A binder for this site has to meet two kinds of chemistry at once. The target, a bacterial type II toxin of the RelE/ParE family, presents small hydrophobic patches among arginines and glutamates, spread over strands and helices. An antibody Fv must cover the greasy parts without leaving nearby charges buried and unpaired. The structures and binding effects described here are a model's predictions, plausible estimates that have not been measured.

Target sequence: MPYEIILAPEAVEDLRGLRADVRQKVREAIETFLKYEPTKVSKSRIKRLRGMSRPQYRLRVDEIRVFYDVTDETVEILAIVPKLEAETWLAQEGEPDEGSSPSGNSERSI

Starting Fv: VH: EVQLVESGGGLVQPGGSLRLSCAASGFNFDYNYMNWVRQAPGKGLEWVGFIGIKIYSDTTEYSTSVKGRFTISRDNSKNTLYLQMNSLRAEDTAVYYCARDDQLIDTIFWGQGTLVTVSS VL: DIQMTQSPSSLSASVGDRVTITCRASSSVGPRHWYQQKPGKAPKLLIYDTSNLESGVPSRFSGSGSGTDYTLTISSLQPEDFATYYCQQDVSGRFTFGQGTKLEIK

Predicted structure:
Amino acid sequence: MPYEIILAPEAVEDLRGLRADVRQKVREAIETFLKYEPTKVSKSRIKRLRGMSRPQYRLRVDEIRVFYDVTDETVEILAIVPKLEAETWLAQEGEPDEGSSPSGNSERSI
Amino acid sequence: EVQLVESGGGLVQPGGSLRLSCAASGFNFDYNYMNWVRQAPGKGLEWVGFIGIKIYSDTTEYSTSVKGRFTISRDNSKNTLYLQMNSLRAEDTAVYYCARDDQLIDTIFWGQGTLVTVSS
Amino acid sequence: DIQMTQSPSSLSASVGDRVTITCRASSSVGPRHWYQQKPGKAPKLLIYDTSNLESGVPSRFSGSGSGTDYTLTISSLQPEDFATYYCQQDVSGRFTFGQGTKLEIK
């Protein structure tokens, strides 16, 4: 069964804000790579974002980055951003894994 | 085979209320934004509003011509979209279409419509 | 709010003619689509996002445009193309439709 593709409200606006030719390429890439095998990591297309609980993955489409999460039978597209804005977006909107806290020492002593 | 079947249209007096239903099949209703669009006799198409999906709190938006009088809701357990119309006016006379908006693939699917006539 | 203005509002043409319908948006923000509506029927998507032909739509239909000006072209009109045609813009989920162009076949 193919995964259900859901676009978060931000991602809908991101997609609609692209030039028409770029938007069509992004649509086609999502269909090609995320509908059946969204977790199949590759050298250039799909990357698992280490240390991140949200987004879990990134799909590359030329100069565009598609950030998404995968659950059961669903792919949630969180953002569609230019490569040049991707690090900023991750810094502002990304949620690190619970166990990846930089301090680690905020826990009580045992 | 996607299908959208509207029902609940009929004759109603000005100031009255009516609830339209749209039965959906052939796709995953829970994950699709749904719209109402209307067409007055002999006139063009007018967007009424949309409802989003449960994961994003079923957010709704309305055209200014109906805001405050119409309410869109959905029941995912019944694959049904609703339009509650209150304080009806003569200018609300139209065929009302249910429409699925595919925000990724740009496939828009329309129902066959249901006629609402607001007349005294 | 975005307004969509179609030209002409009605048109009479013969089978085999090339027909062009234009649509002007008040601002250039988001995808533009074309629909065909026959009497007593729901609208049918023909062209999505300016120039992409919907599956099952004959290749005699094409769309083009940039900025605020968009066109629908039928390269060789057929008897079944008698209908009303609407342009539409989708911005943030909000649909705005042109007033329609009624195409009559002579």

Numbering is sequential along each chain. At the start, VH Y31 and Y56 lie against the target's first strand and the residues just after it, VH L104 reaches target L7 and I30, and aspartates from both chains pair with target arginines. Each mutant is built on the current lead, initially this Fv, and compared with it.

VH I105Y changes a CDR-H3 isoleucine that only grazes target E31. Its effect on binding is predicted to be favorable, and the mutant becomes the current lead. The tyrosine packs against target R27 and E31 and hydrogen-bonds to E31, while its backbone bonds to R27. A ring with a polar tip probably suits these long, charged side chains, even though the VH D106 salt bridge to R27 and some VH Y56 contacts are lost.

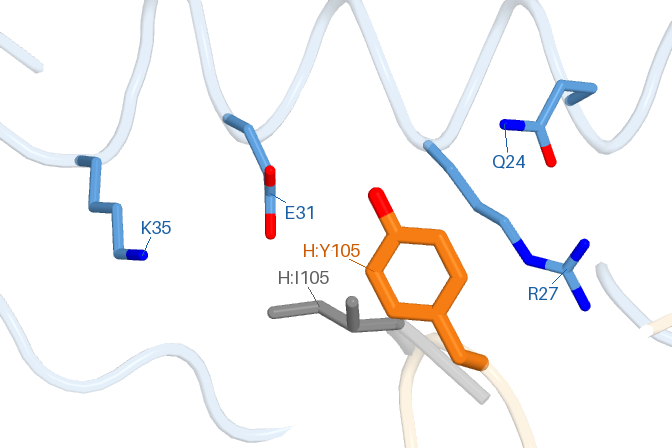
VH I105Y near target Q24, R27, E31 and K35, with the old side chain gray, the new one orange and target residues blue. In every panel, a dashed line is a polar contact in that particular model; some don't hold up in repeat predictions, and the text doesn't count them.

The next mutant combines VH Q103P, VH Y105I and VL G30L. Q103 brushes target L7, V12 and L15, Y105 holds R27 and E31, and G30 has no stable partner. Predicted binding falls sharply. Proline packs on target V12 and leucine skims R16, but I105 makes no lasting contact. Undoing the tyrosine likely contributes, and proline may also constrain the loop.

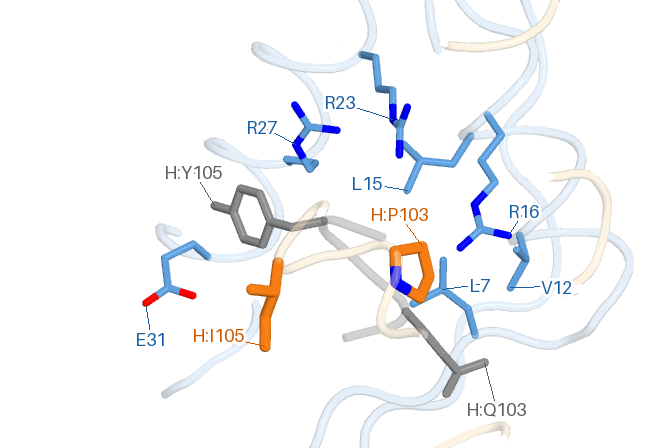
VH Q103P and Y105I, with target L7, V12, R27 and E31 among the residues shown.

VL G30R and Y48V replace that free CDR-L1 glycine and a framework tyrosine that lightly touches target Q24 and R27. Under these mutations, modelled binding is essentially unaffected, so neither is kept. Valine loses contact, while arginine forms a salt bridge with target E13 but sits close to R16. Attraction and repulsion may cancel where opposite charges are neighbors.

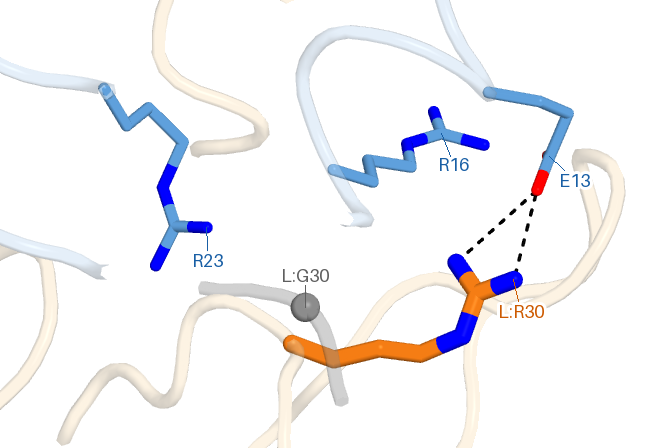
VL G30R beside target E13, R16 and R23.

VH I53F, VL D49I and VL D90P come together. I53 grazes target I6, D49 forms salt bridges with R23 and R27, and D90 forms one with R16. The binder is expected to end up binding far worse. The model cannot place it reliably, so there are no new contacts to read. Removing two arginine partners at once is a plausible cause, though not an isolated one.

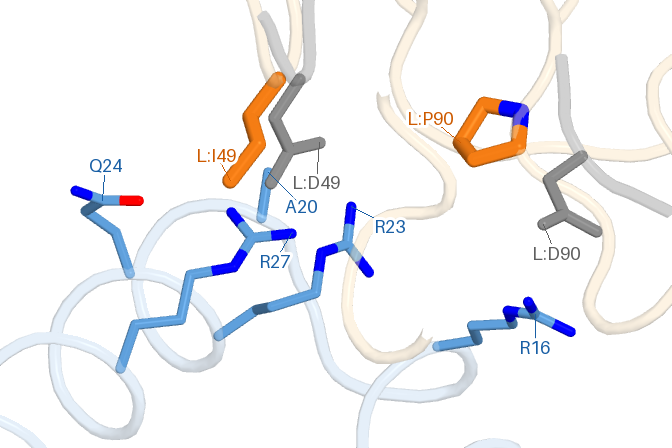
VL D49I and D90P laid onto the earlier design's pose, near target R16, R23 and R27.

VH Q103T revisits the glutamine that brushes target L7, V12 and L15, along with VL S92K at a CDR-L3 serine just reaching E13 and R16. The computed call is favorable, and both mutations enter the current lead. Threonine packs against target V12, while lysine remains at the fringe of E13 and R16. A compact, branched side chain may fit the hydrophobic patch better, but the two contributions cannot be separated.

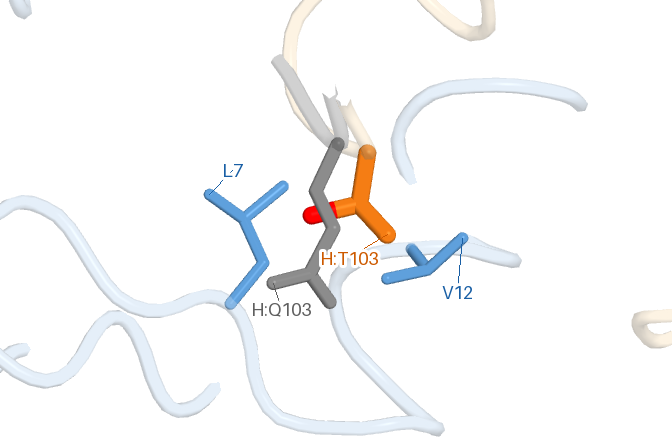
VH Q103T with target L7 and V12.

VL D90S, V91K and G93Q rework CDR-L3, where D90 pairs with target R16, V91 has no steady contact and G93 skims R16. Predicted binding goes up, and all three are carried forward. The new residues touch the target only lightly: S90 at R16, K91 at E13 and R16, and Q93 at P9 and R16. These contacts do not explain the gain, but they suggest that the D90 salt bridge is dispensable.

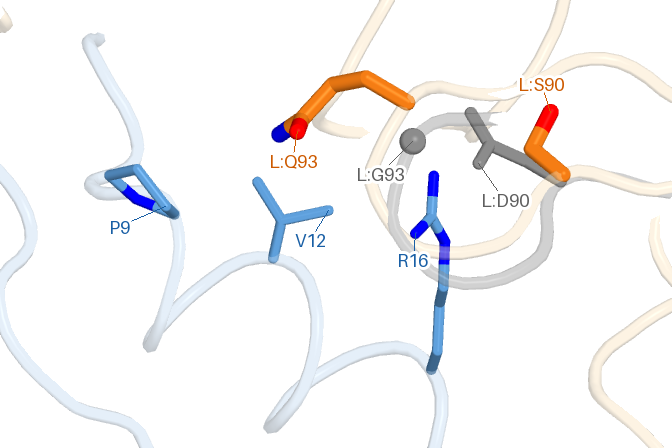
VL G93Q and D90S near target P9, V12 and R16.

VH Y33F removes the hydroxyl from a CDR-H1 tyrosine in slight contact with target L7 and P9. Modelled binding is about the same, and tyrosine stays. Phenylalanine still grazes P9, and VH Y56 and L104 gain contacts as VH Y105 loses its backbone bond to target R27. The hydroxyl seems to matter little.

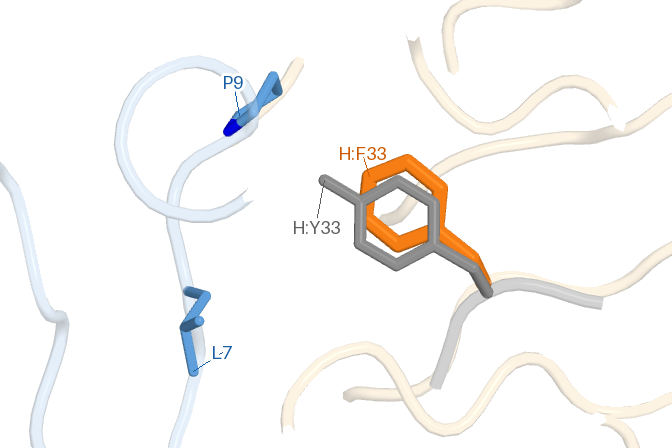
VH Y33F next to target L7 and P9.

As for VH N28T with VL V29K, the asparagine rests on target E4 and the valine has no lasting contact. The binder is predicted to bind better, making this mutant the current lead. Threonine hydrogen-bonds to E4, a natural pairing of hydroxyl and carboxylate, while lysine finds no steady partner. The new bond is the visible change, although an indirect effect of the lysine remains possible.

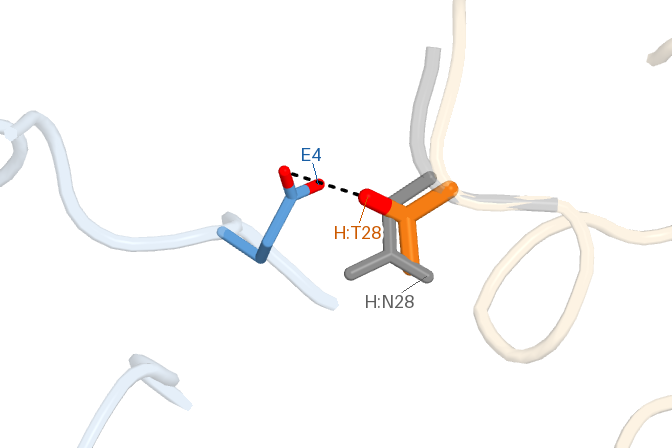
VH N28T and target E4.

VH Y33W enlarges the ring at position 33, whose tyrosine now hydrogen-bonds to the backbone of target L7. The predicted effect is neutral, and the mutation is not adopted. Tryptophan packs on target P9, and CDR-H2 gains contacts with I6 and E76, while VL P31 leaves R16. Added packing apparently just offsets what is lost.

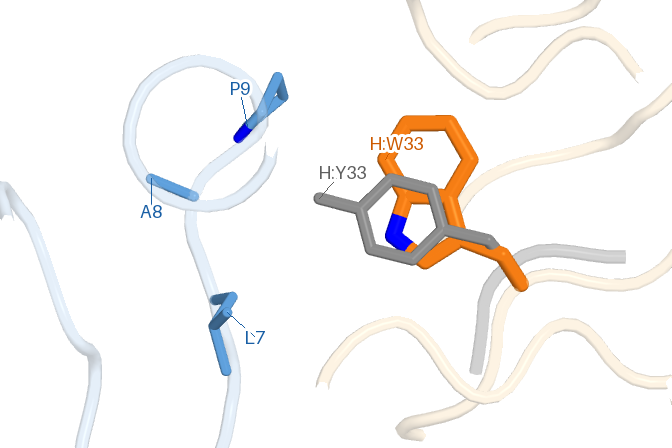
VH Y33W with target L7, A8 and P9.

VH T28I and Y105L alter the threonine bonded to target E4 and the tyrosine engaging R27 and E31. Computed binding stays flat, leaving the current lead in place. Isoleucine packs on E4, and leucine keeps only the backbone bond to R27. Neither hydroxyl therefore looks essential. Leucine may preserve a loop shape that the β-branched isoleucine at 105 does not.

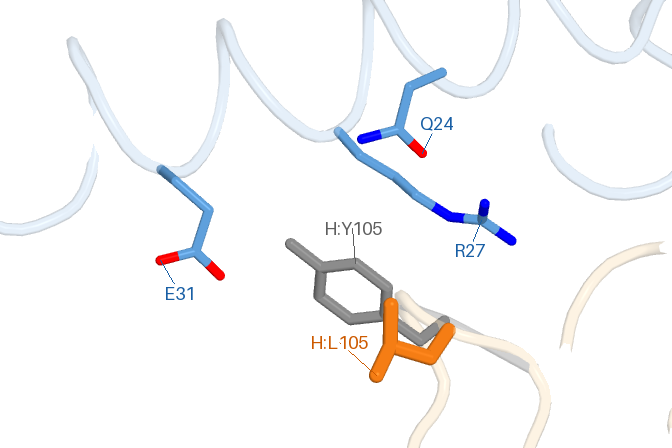
VH Y105L near target Q24, R27 and E31.

VH T28P and VL D49G replace that same threonine and the CDR-L2 aspartate bridging target R23 and R27. Under this pair, predicted binding is much worse. Proline still packs on target E4, but glycine barely reaches R23 and both salt bridges vanish. Since position 28 tolerates losing its hydrogen bond in the preceding mutant, the missing carboxylate is the likelier cause, though proline could also distort CDR-H1.

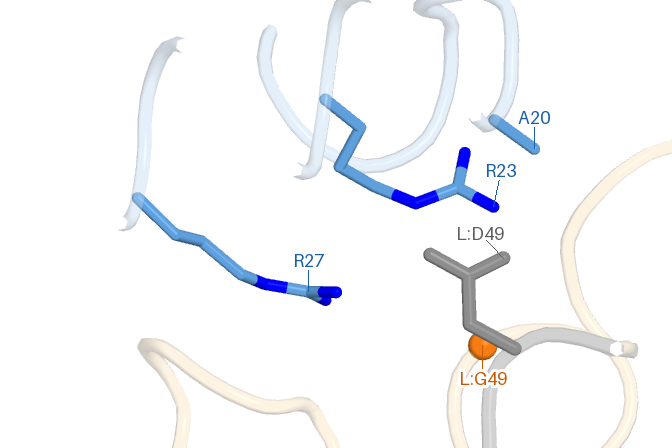
VL D49G with target A20, R23 and R27.

VH Y56R changes a CDR-H2 tyrosine that packs on target A8 and P9 and hydrogen-bonds to E76. The binder is expected to bind worse. Arginine gives up those contacts for a salt bridge with target E10, and VH Y31 loses its packing on E4. An exposed ion pair probably cannot repay the loss of a well-seated ring.

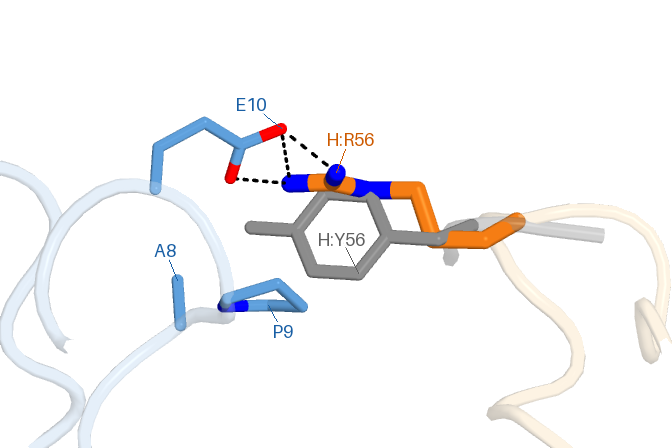
VH Y56R near target A8, P9 and E10, with the old binder laid onto the new pose.

VH Y33R puts a charge in place of the tyrosine bonded to the target L7 backbone. The modelled call is neutral, and the current lead is unchanged. Arginine sits near the like-charged target R16, while VH Y56 gains packing on I6 and VL G30 forms a backbone bond with R16. Small adjustments elsewhere seem to absorb each substitution tried here.

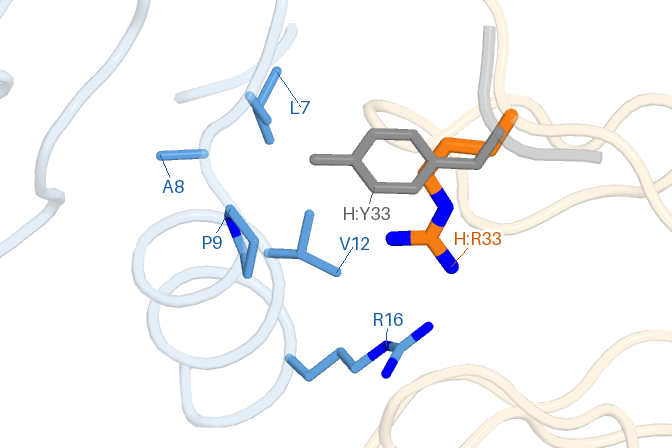
VH Y33R with target L7, P9, V12 and R16.

VH L104Y and VL D49E enlarge two residues at target R27. L104 packs on R27 and I30 and bonds to R27 through its backbone, while D49 pairs with R23 and R27. Predicted binding drops steeply. Glutamate keeps both salt bridges, but tyrosine loses I30 and bonds to E31, and VH Y105 loses its hydrogen bonds to R27 and E31. The larger ring may disrupt the CDR-H3 fit, although the longer acid could share the blame.

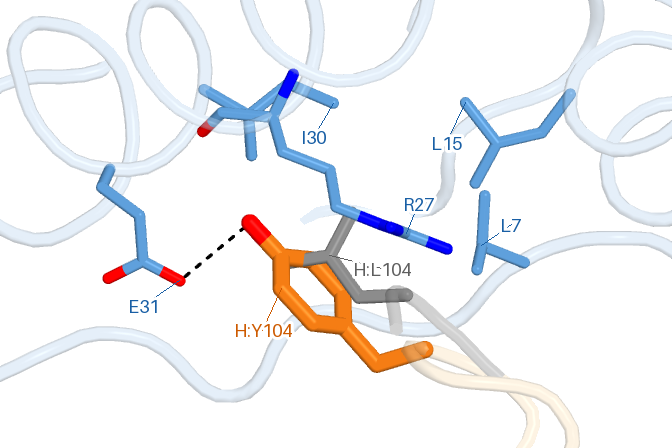
VH L104Y among target L7, L15, R27, I30 and E31.

VH Y56D comes with VL Y48F and S90N. Y56 holds target A8, P9 and E76, Y48 grazes Q24 and R27, and S90 grazes R16. Under these mutations, computed binding is far worse. D56 and F48 have no stable contacts, and N90 still just touches R16. As with Y56R, losing the ring is a likely cost, perhaps compounded by placing an acid near target E76.

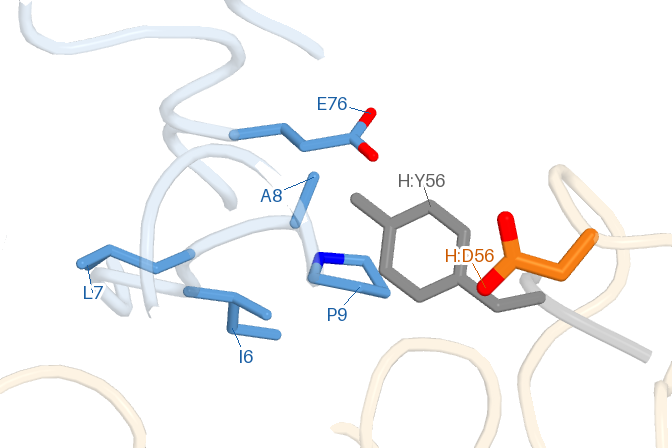
VH Y56D with target I6, A8, P9 and E76.

The best design overall carries VH N28T, Q103T and I105Y with VL V29K, D90S, V91K, S92K and G93Q. It is predicted to bind far better than the starting Fv, with a confidently modelled interface.

Final Fv: VH: EVQLVESGGGLVQPGGSLRLSCAASGFTFDYNYMNWVRQAPGKGLEWVGFIGIKIYSDTTEYSTSVKGRFTISRDNSKNTLYLQMNSLRAEDTAVYYCARDDTLYDTIFWGQGTLVTVSS VL: DIQMTQSPSSLSASVGDRVTITCRASSSKGPRHWYQQKPGKAPKLLIYDTSNLESGVPSRFSGSGSGTDYTLTISSLQPEDFATYYCQQSKKQRFTFGQGTKLEIK

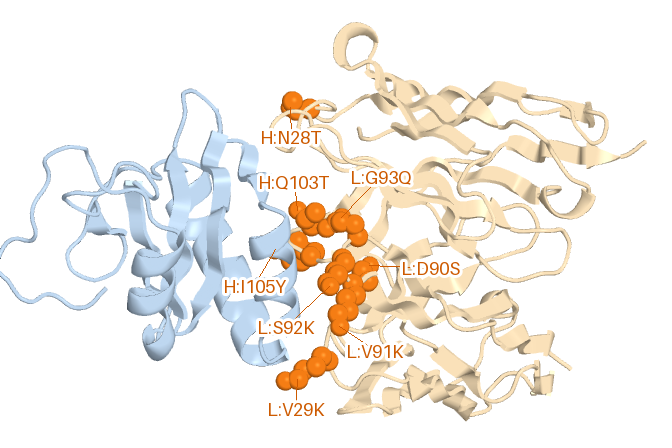
The whole final complex, with the target pale blue, the binder pale orange and side chains that differ from the start as orange spheres.

The predictions favor a binder that lays tyrosines along the target's first strand and the turn beyond it: VH Y31 on E4, I6 and T74, and VH Y56 on A8, P9 and E76. In CDR-H3 they favor compact threonine at 103 against target V12, leucine at 104 against R27 and I30, and tyrosine at 105 against R27 and E31, with leucine apparently tolerated there. Acids meet the target's arginines, VL D49 at R23 and R27 and VH D106 at R16, so VL 90 need not be acidic. VH 33 is permissive, and VH 28 accepts threonine or isoleucine beside target E4.

The predictions argue against a charge at VH 56 and show no gain from an arginine placed close to target R16. They also discourage replacing VL D49 or enlarging VH L104, though these changes appear only alongside other mutations. Here, a new salt bridge is not enough to improve predicted binding, and it is a poor trade for an aromatic ring that already fits.